# A nanobody against 4-chlorobenzoate–CoA ligase

A histidine closes the chain of our target, a sequence from the 4-chlorobenzoate–CoA ligase of Micrococcales. It lies just beyond a leucine-rich helix, near a valine-rich strand and a loop. The structures and outcomes that follow are all computed, and none has been measured in a laboratory.

Target sequence: MNVSPDAVEHVLADVDGVAEACVVGLPDDEWGQSVTAVLVLRPGATAPTLATVRAAVAGRLGAPSAPRGVVVVGSLPLRGPGKPDRSAVAVLARDLLAH

Starting nanobody: EVQLQASGGGLVQAGGSLRLSCAASGRTSGLYFIAWFRQAPGKEREFVTAIFLRSGSTSYTDSVKGRFTISRDNAKNTVYLEMNSLKPEDTAVYYCATTKVLIPLSILTANNLAYWGQGTQVTVSS

Structure prediction before any mutation:
Amino acid sequence: MNVSPDAVEHVLADVDGVAEACVVGLPDDEWGQSVTAVLVLRPGATAPTLATVRAAVAGRLGAPSAPRGVVVVGSLPLRGPGKPDRSAVAVLARDLLAH
Amino acid sequence: EVQLQASGGGLVQAGGSLRLSCAASGRTSGLYFIAWFRQAPGKEREFVTAIFLRSGSTSYTDSVKGRFTISRDNAKNTVYLEMNSLKPEDTAVYYCATTKVLIPLSILTANNLAYWGQGTQVTVSS
């Protein structure tokens, strides 16, 4: 069963403090690939915890859709006006995780 | 859950030095960084410095660069803040804080962070 990135992103946009969301797959030693939520926060917002993100997604879409990681960025790379570039977002998230 | 304990504050003359410690305990897995914030009377909490625990990469607010040094001892789950050449304007309550979400150090704000230690008072007299 495939996780729908667009459906997950729609749910995440309703989480308190989230301005933008992009869902990407990242390498994971345990799972081969894991679904990660990459978020831009509203000004002044508290970053939601992984538990909050997972609960929101699981409640709307079921547990298999819930991301296993959360990363915050300042802005989402775009591939066109208003269109996040998922592969560029994945690179950005991976670079942060190297720290 | 995660608990942070800040210590090392005190009263010091201008030009002096202090070393603050922030010890993390409880459920510390999943922490990426620890940050120091400070709050002077009548002001909002402001970012001072932070360190990524794995890489050791740091960020400093401009007013403390060259005077403050953040470091970590991962074996002790502890972060240190060496404060040198202290000025009266460094007077504040210093807090350490973190969260279990990866955030670039350059965009940290107090509101982003979920876990806060009790503050430690630093007073720098003229």
């Amino acid at each position: 069963m495939n996780v729908s990135p667009d459906a997950v992103e729609h749910v995440l946009a309703d989480v308190d403090g989230v301005a933008e969301a992009c869902v990407v797959g990242l390498p994971d030693d345990e799972w081969g690939q894991s679904v990660t939520a990459v978020l831009v926060l509203r000004p002044g917002a508290t970053a939601p915890t992984l538990a909050t993100v997972r609960a929101a997604v699981a409640g709307r879409l079921g547990a298999p859709s819930a991301p296993r990681g959360v990363v915050v960025v300042g802005s989402l790379p775009l591939r066109g006006p208003g269109k996040p570039d998922r592969s560029a977002v994945a690179v950005l998230a991976r670079d942060l995780l190297a720290h | 859950e995660v608990q942070l304990q800040a210590s090392g504050g005190g009263l010091v003359q201008a030009g002096g030095s202090l070393r603050l410690s922030c010890a993390a305990s409880g459920r510390t897995s999943g922490l990426y960084f620890i940050a120091w914030f400070r709050q002077a009377p009548g002001k909002e909490r402001e970012f001072v410095t932070a360190i990524f625990l794995r890489s050791g990469s740091t960020s400093y607010t401009d007013s403390v660069k060259g005077r403050f040094t953040i470091s970590r001892d991962n074996a002790k789950n502890t972060v240190y803040l060496e404060m040198n050449s202290l000025k009266p304007e460094d007077t504040a309550v210093y807090y350490c804080a973190t969260t279990k979400v990866l955030i670039p150090l350059s965009i940290l704000t107090a509101n982003n962070l979920a876990y806060w230690g009790q503050g430690t008072q630093v007073t720098v007299s003229s």

Numbering runs sequentially along each chain and follows no antibody scheme. Initially, the binder's CDR2 meets the target's terminal His99, while CDR3 lies along the strand at Val70 to Val72 and against helix residues Leu96 and Leu97. Each mutant is made from, and compared with, the best design so far, called the reference. Substitutions always refer to the binder.

## The chain end and the strand

When Phe52Pro/Leu102Glu is applied, binding is predicted to weaken greatly. In the reference, Phe52 rests on the target's His99, and Leu102 lies among its Val71, Leu96 and Leu97. The mutant has no reliable bound structure. Burying a carboxylate among hydrocarbon side chains is probably costly, although the proline may also contribute.

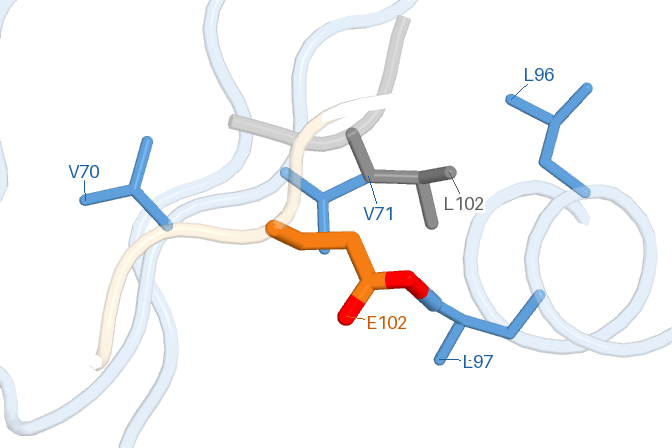
Leu102Glu beside target Val70, Val71, Leu96 and Leu97, with the old side chain gray, the new one orange and the target's residues blue. Throughout, dashed lines are the polar contacts of just the one model drawn; the text counts only contacts that most of the models share.

After Arg54Gly/Asn112Arg, the expected affinity is much lower. Arg54 normally hydrogen-bonds to the backbone of target Leu97 and leans on His99, while Asn112 in CDR3 only grazes the target around Ala47. The mutant cannot be placed with confidence, so the loss of one arginine cannot be separated from the arrival of another.

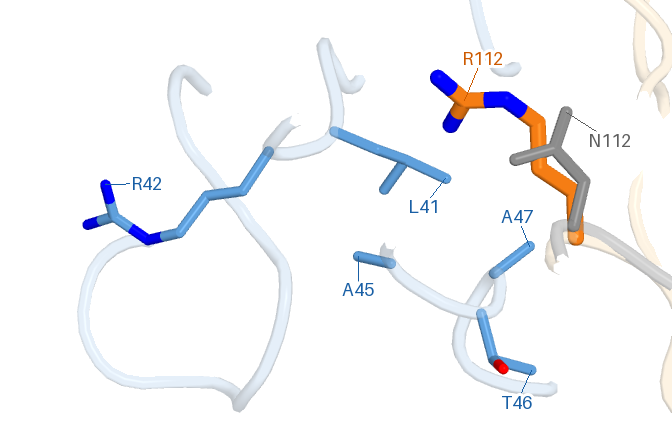
Asn112Arg near target Leu41, Thr46 and Ala47.

Carrying Arg54Gln/Pro104Tyr, the binder is severely impaired in predicted binding. Glutamine removes the charge at 54, and tyrosine replaces the compact proline that sits against target Leu96. Again no dependable complex emerges, and either substitution could be responsible.

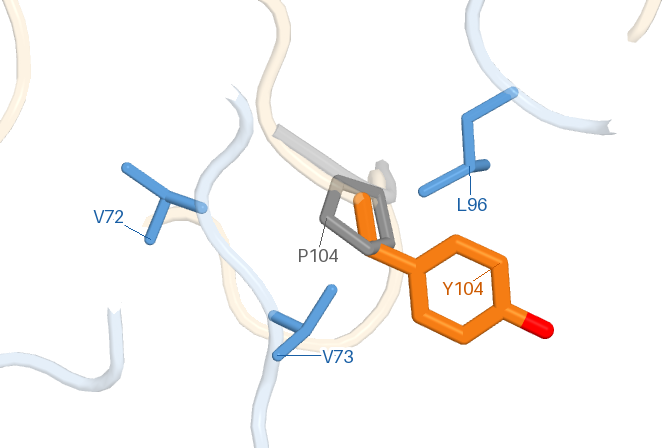
Pro104Tyr near target Val72, Val73 and Leu96.

For the Phe52Lys/Ser55Pro mutant, the modelled interface binds better. Lys52 still lies against target His99 and adds a hydrogen bond to the backbone of Leu96, which a phenyl ring cannot make. Pro55 gives up serine's hydrogen bonding to His99 and nestles against Ala98 and His99. The binder's Ser57 now bonds to the His99 backbone, while Arg54 loses its packing on that residue. Lysine plausibly suits the exposed carbonyls at a helix end, but the credit belongs to the pair, and both enter the reference.

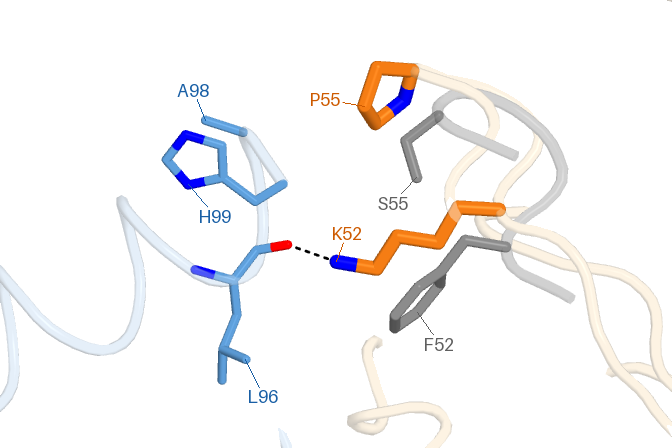
Phe52Lys and Ser55Pro with target Leu96, Ala98 and His99.

## CDR3 between the strand and the loop

Predicted affinity for Val101Ala/Asn112Glu goes down sharply. Val101 in the reference touches target Thr49 and Val70, and Asn112 brushes Leu41 and Ala47. The mutant trims a hydrophobic side chain and adds a negative charge, and it yields no trustworthy complex in which to tell their effects apart.

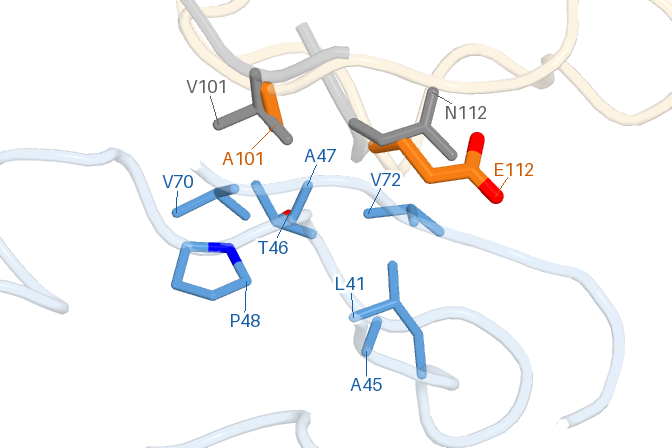
Val101Ala and Asn112Glu with target Thr46, Ala47, Val70 and Val72.

Modelled with the target, Ile103Phe appears to be a stronger binder. Isoleucine contacts target Val72, whereas the larger ring reaches both Val72 and Ala47. The binder's Asn112 also gains a hydrogen bond to the Ala47 backbone. The ring probably fills space between strand and loop, and Phe103 is carried forward.

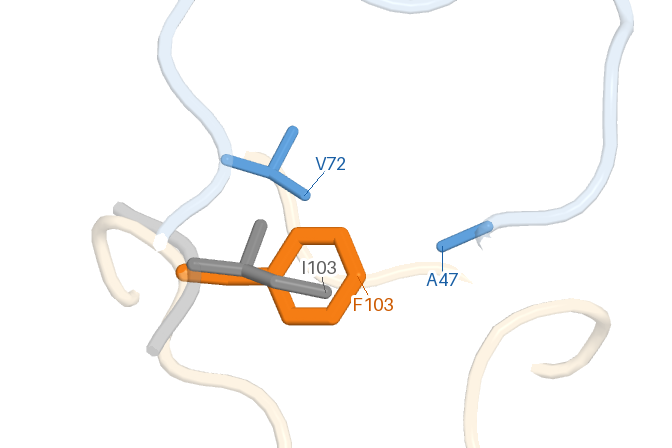
Ile103Phe with target Ala47 and Val72.

With Leu102Phe, binding should persist essentially unchanged. Either residue pairs its backbone with target Val70 and Val72 and presses its side chain against Val71, Leu96 and Leu97. This hydrophobic patch seems to accept both shapes. The binder's Lys52 picks up a hydrogen bond to the His99 backbone without evident benefit, and the reference keeps leucine.

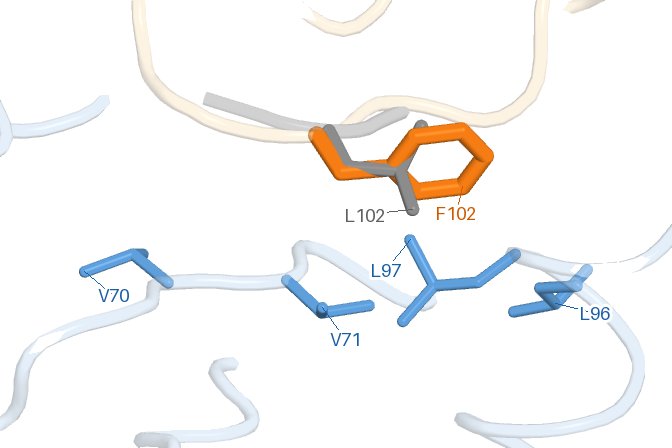
Leu102Phe with target Val70, Val71, Leu96 and Leu97.

After Ala114Gln, the computed affinity is higher. Alanine at this CDR3 position makes no lasting contact, but glutamine reaches target Thr49. Its length and polar tip probably suit a threonine at the rim of the site. Gln114 joins the reference.

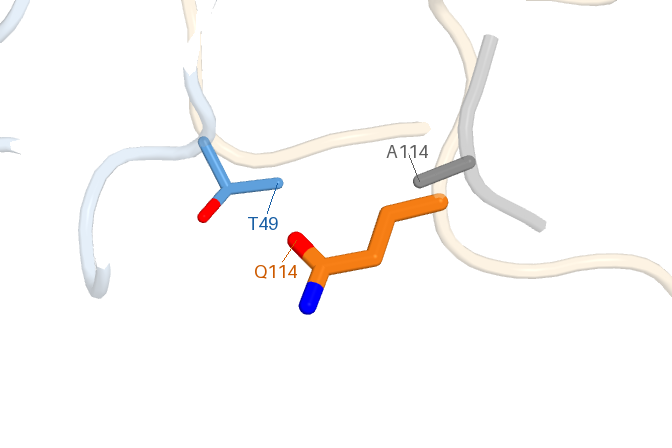
Ala114Gln with target Thr49.

## The patch between strand and helix

Carrying Leu102Val, the binder is impaired in predicted binding. Backbone pairing survives, as does contact with target Val71, Leu96 and Leu97, so no lost partner explains the result. The shorter valine may simply fill the patch less completely than leucine or phenylalanine.

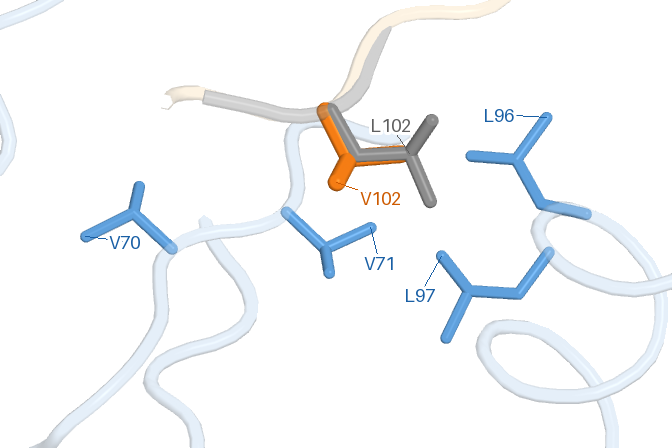
Leu102Val with target Val70, Val71, Leu96 and Leu97.

For Leu102Phe/Leu113Met, the interface is expected to bind better. Phe102 keeps leucine's partners, and CDR3 position 113 makes no sustained contact as either residue. The visible gain is next door, where the binder's Asn112 now rests on target Thr46. Since Leu102Phe alone was neutral in an earlier reference, methionine may help to settle the loop, but it is never tested alone. Both substitutions are retained.

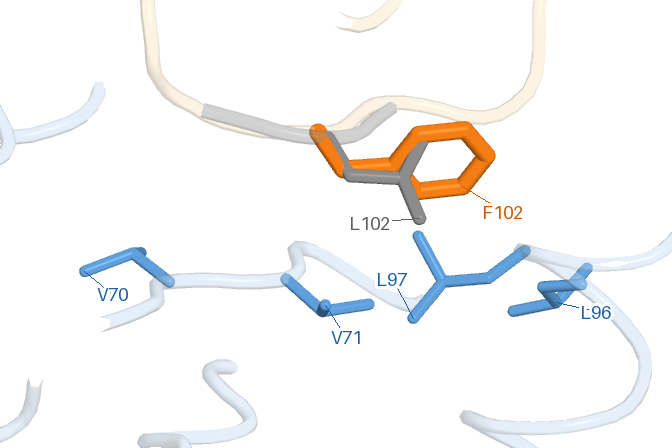
Leu102Phe with target Val70, Val71, Leu96 and Leu97.

## The flanks of the strand

Predicted affinity for Phe103Ile/Pro104Asp goes down. Ile103 keeps target Val72 but loses Ala47. Where proline only skims the surface, Asp104 bonds backbone to backbone with Val72 and contacts Leu96, and the binder's Ile107 gains Val72 to Gly74. On the other flank, however, the binder's Lys100, Asn112 and Gln114 lose their packing on target Leu50, Thr46 and Thr49, respectively. Extra contact along the strand apparently does not repay these losses.

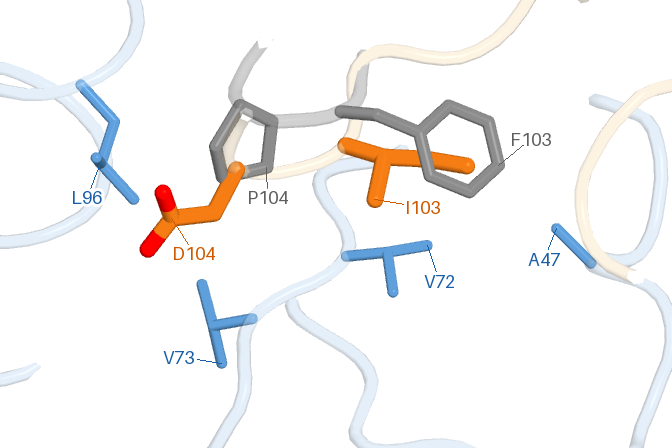
Phe103Ile and Pro104Asp with target Ala47, Val72, Val73 and Leu96.

In the modelled complex, Asn112Glu looks a far weaker binder. Glutamate still touches target Thr46 and hydrogen-bonds to the Ala47 backbone, so the contacts do not account for the drop. Perhaps this spot beside the loop backbone needs a short, neutral side chain. That would also fit the earlier mutants with arginine or glutamate here.

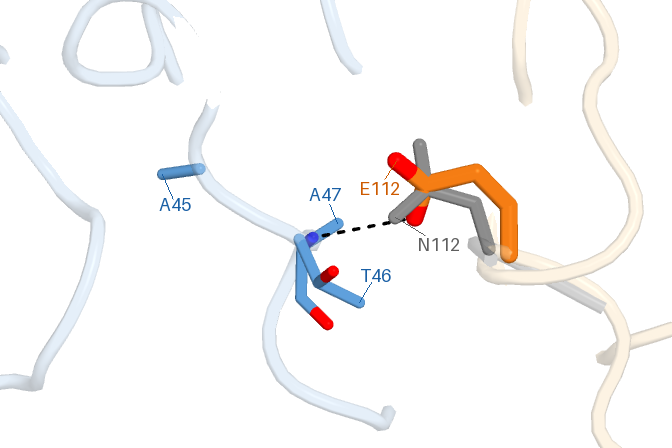
Asn112Glu with target Ala45, Thr46 and Ala47.

When Lys100Asp is applied, binding should remain about the same. Both side chains at this CDR3 position lie against target Leu50. Leucine offers no charged partner, which may be why reversing the charge matters so little. The reference keeps lysine.

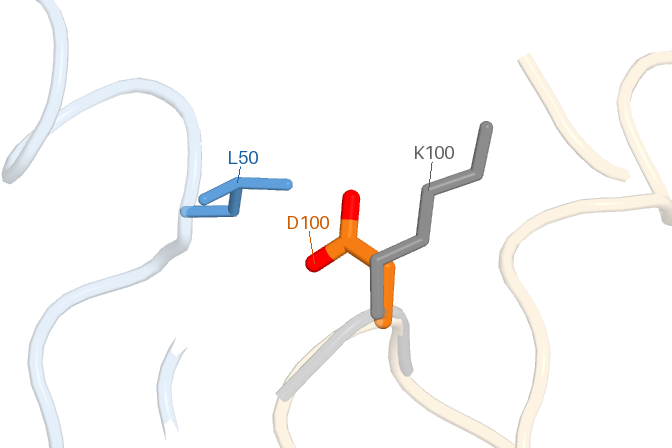
Lys100Asp with target Leu50.

## CDR2 and the middle of CDR3

After Leu53Ile/Pro104Asp, the predicted affinity is far lower. Position 53 in CDR2 stays clear of the target with either side chain. Asp104 only grazes target Leu96 and loses proline's faint contact with Val72, while the binder's Lys52 gains a bond to the His99 backbone. These small changes hardly explain so large a drop. Proline may hold CDR3 in shape, though it is never replaced on its own.

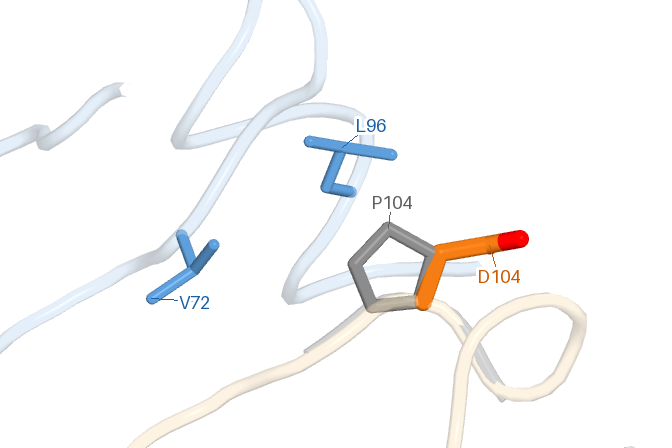
Pro104Asp near target Val72 and Leu96.

Carrying Ser57Arg/Phe103Ile, the binder is expected to be impaired in binding. Arg57 lies against target His99 in place of serine's hydrogen bond, and the binder's Lys52 gains a bond to the Leu97 backbone. Ile103 again loses target Ala47, and Asn112 comes away from Thr46. This agrees with the advantage of phenylalanine seen in isolation, although arginine may share the cost.

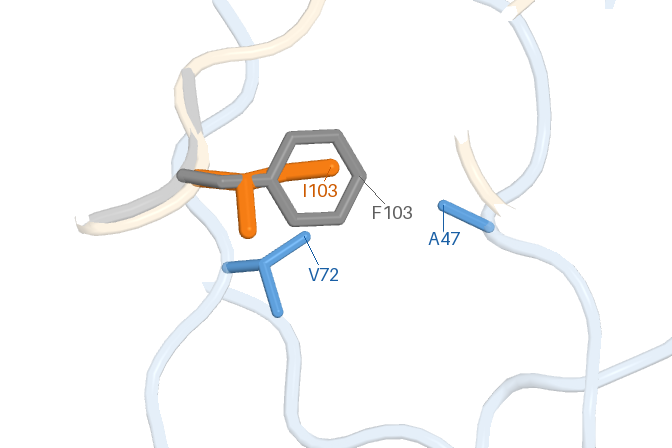
Phe103Ile with target Ala47 and Val72.

For Val101Ile, the modelled interface binds much as before. Isoleucine keeps target Thr49 and Val70 and extends to Leu50. The added contact brings no clear return, suggesting that valine is already large enough, and valine stays.

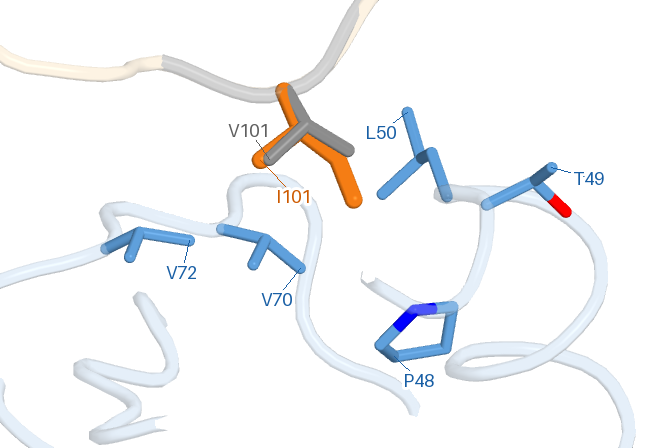
Val101Ile with target Thr49, Leu50 and Val70.

## What the target asks of a binder

The best design carries Phe52Lys/Ser55Pro/Leu102Phe/Ile103Phe/Leu113Met/Ala114Gln. It is predicted to bind far better than the starting nanobody, and its interface is modelled with confidence.

Best design: EVQLQASGGGLVQAGGSLRLSCAASGRTSGLYFIAWFRQAPGKEREFVTAIKLRPGSTSYTDSVKGRFTISRDNAKNTVYLEMNSLKPEDTAVYYCATTKVFFPLSILTANNMQYWGQGTQVTVSS

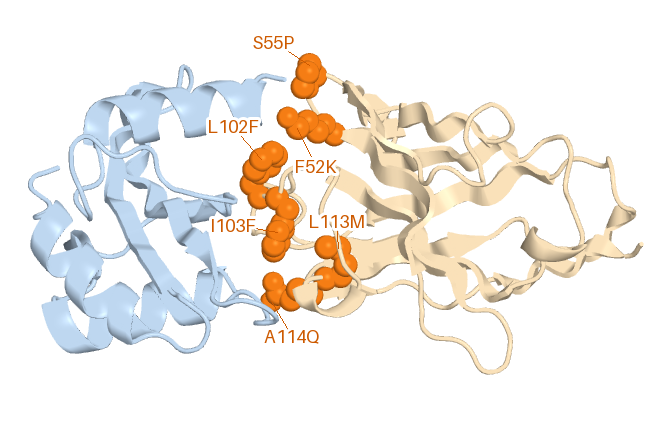
The whole final complex, with the target pale blue, the binder pale orange and the side chains that differ from the start as orange spheres.

The predictions favor a hydrophobic CDR3 segment paired backbone to backbone with the target's strand. Binder position 102 needs leucine or phenylalanine against target Val71, Leu96 and Leu97, and position 103 does best with an aromatic ring spanning Ala47 and Val72. Valine or isoleucine serves at 101, and position 100 accepts either charge.

Along the target's loop, the favored binder residues are asparagine at 112 and glutamine at 114, with Met113 adopted together with Phe102. At the target's chain end, the favored arrangement combines the binder's Lys52 and Pro55, with Ser57 bonding to the His99 backbone. The binder's Tyr32, never varied, covers target Leu97.

The clearest things to avoid are glutamate at binder position 112, valine at 102 and a return to isoleucine at 103. Charge at 102 and replacement of Arg54 or Pro104 also accompany predicted losses, but only in double mutants, so those warnings are less certain.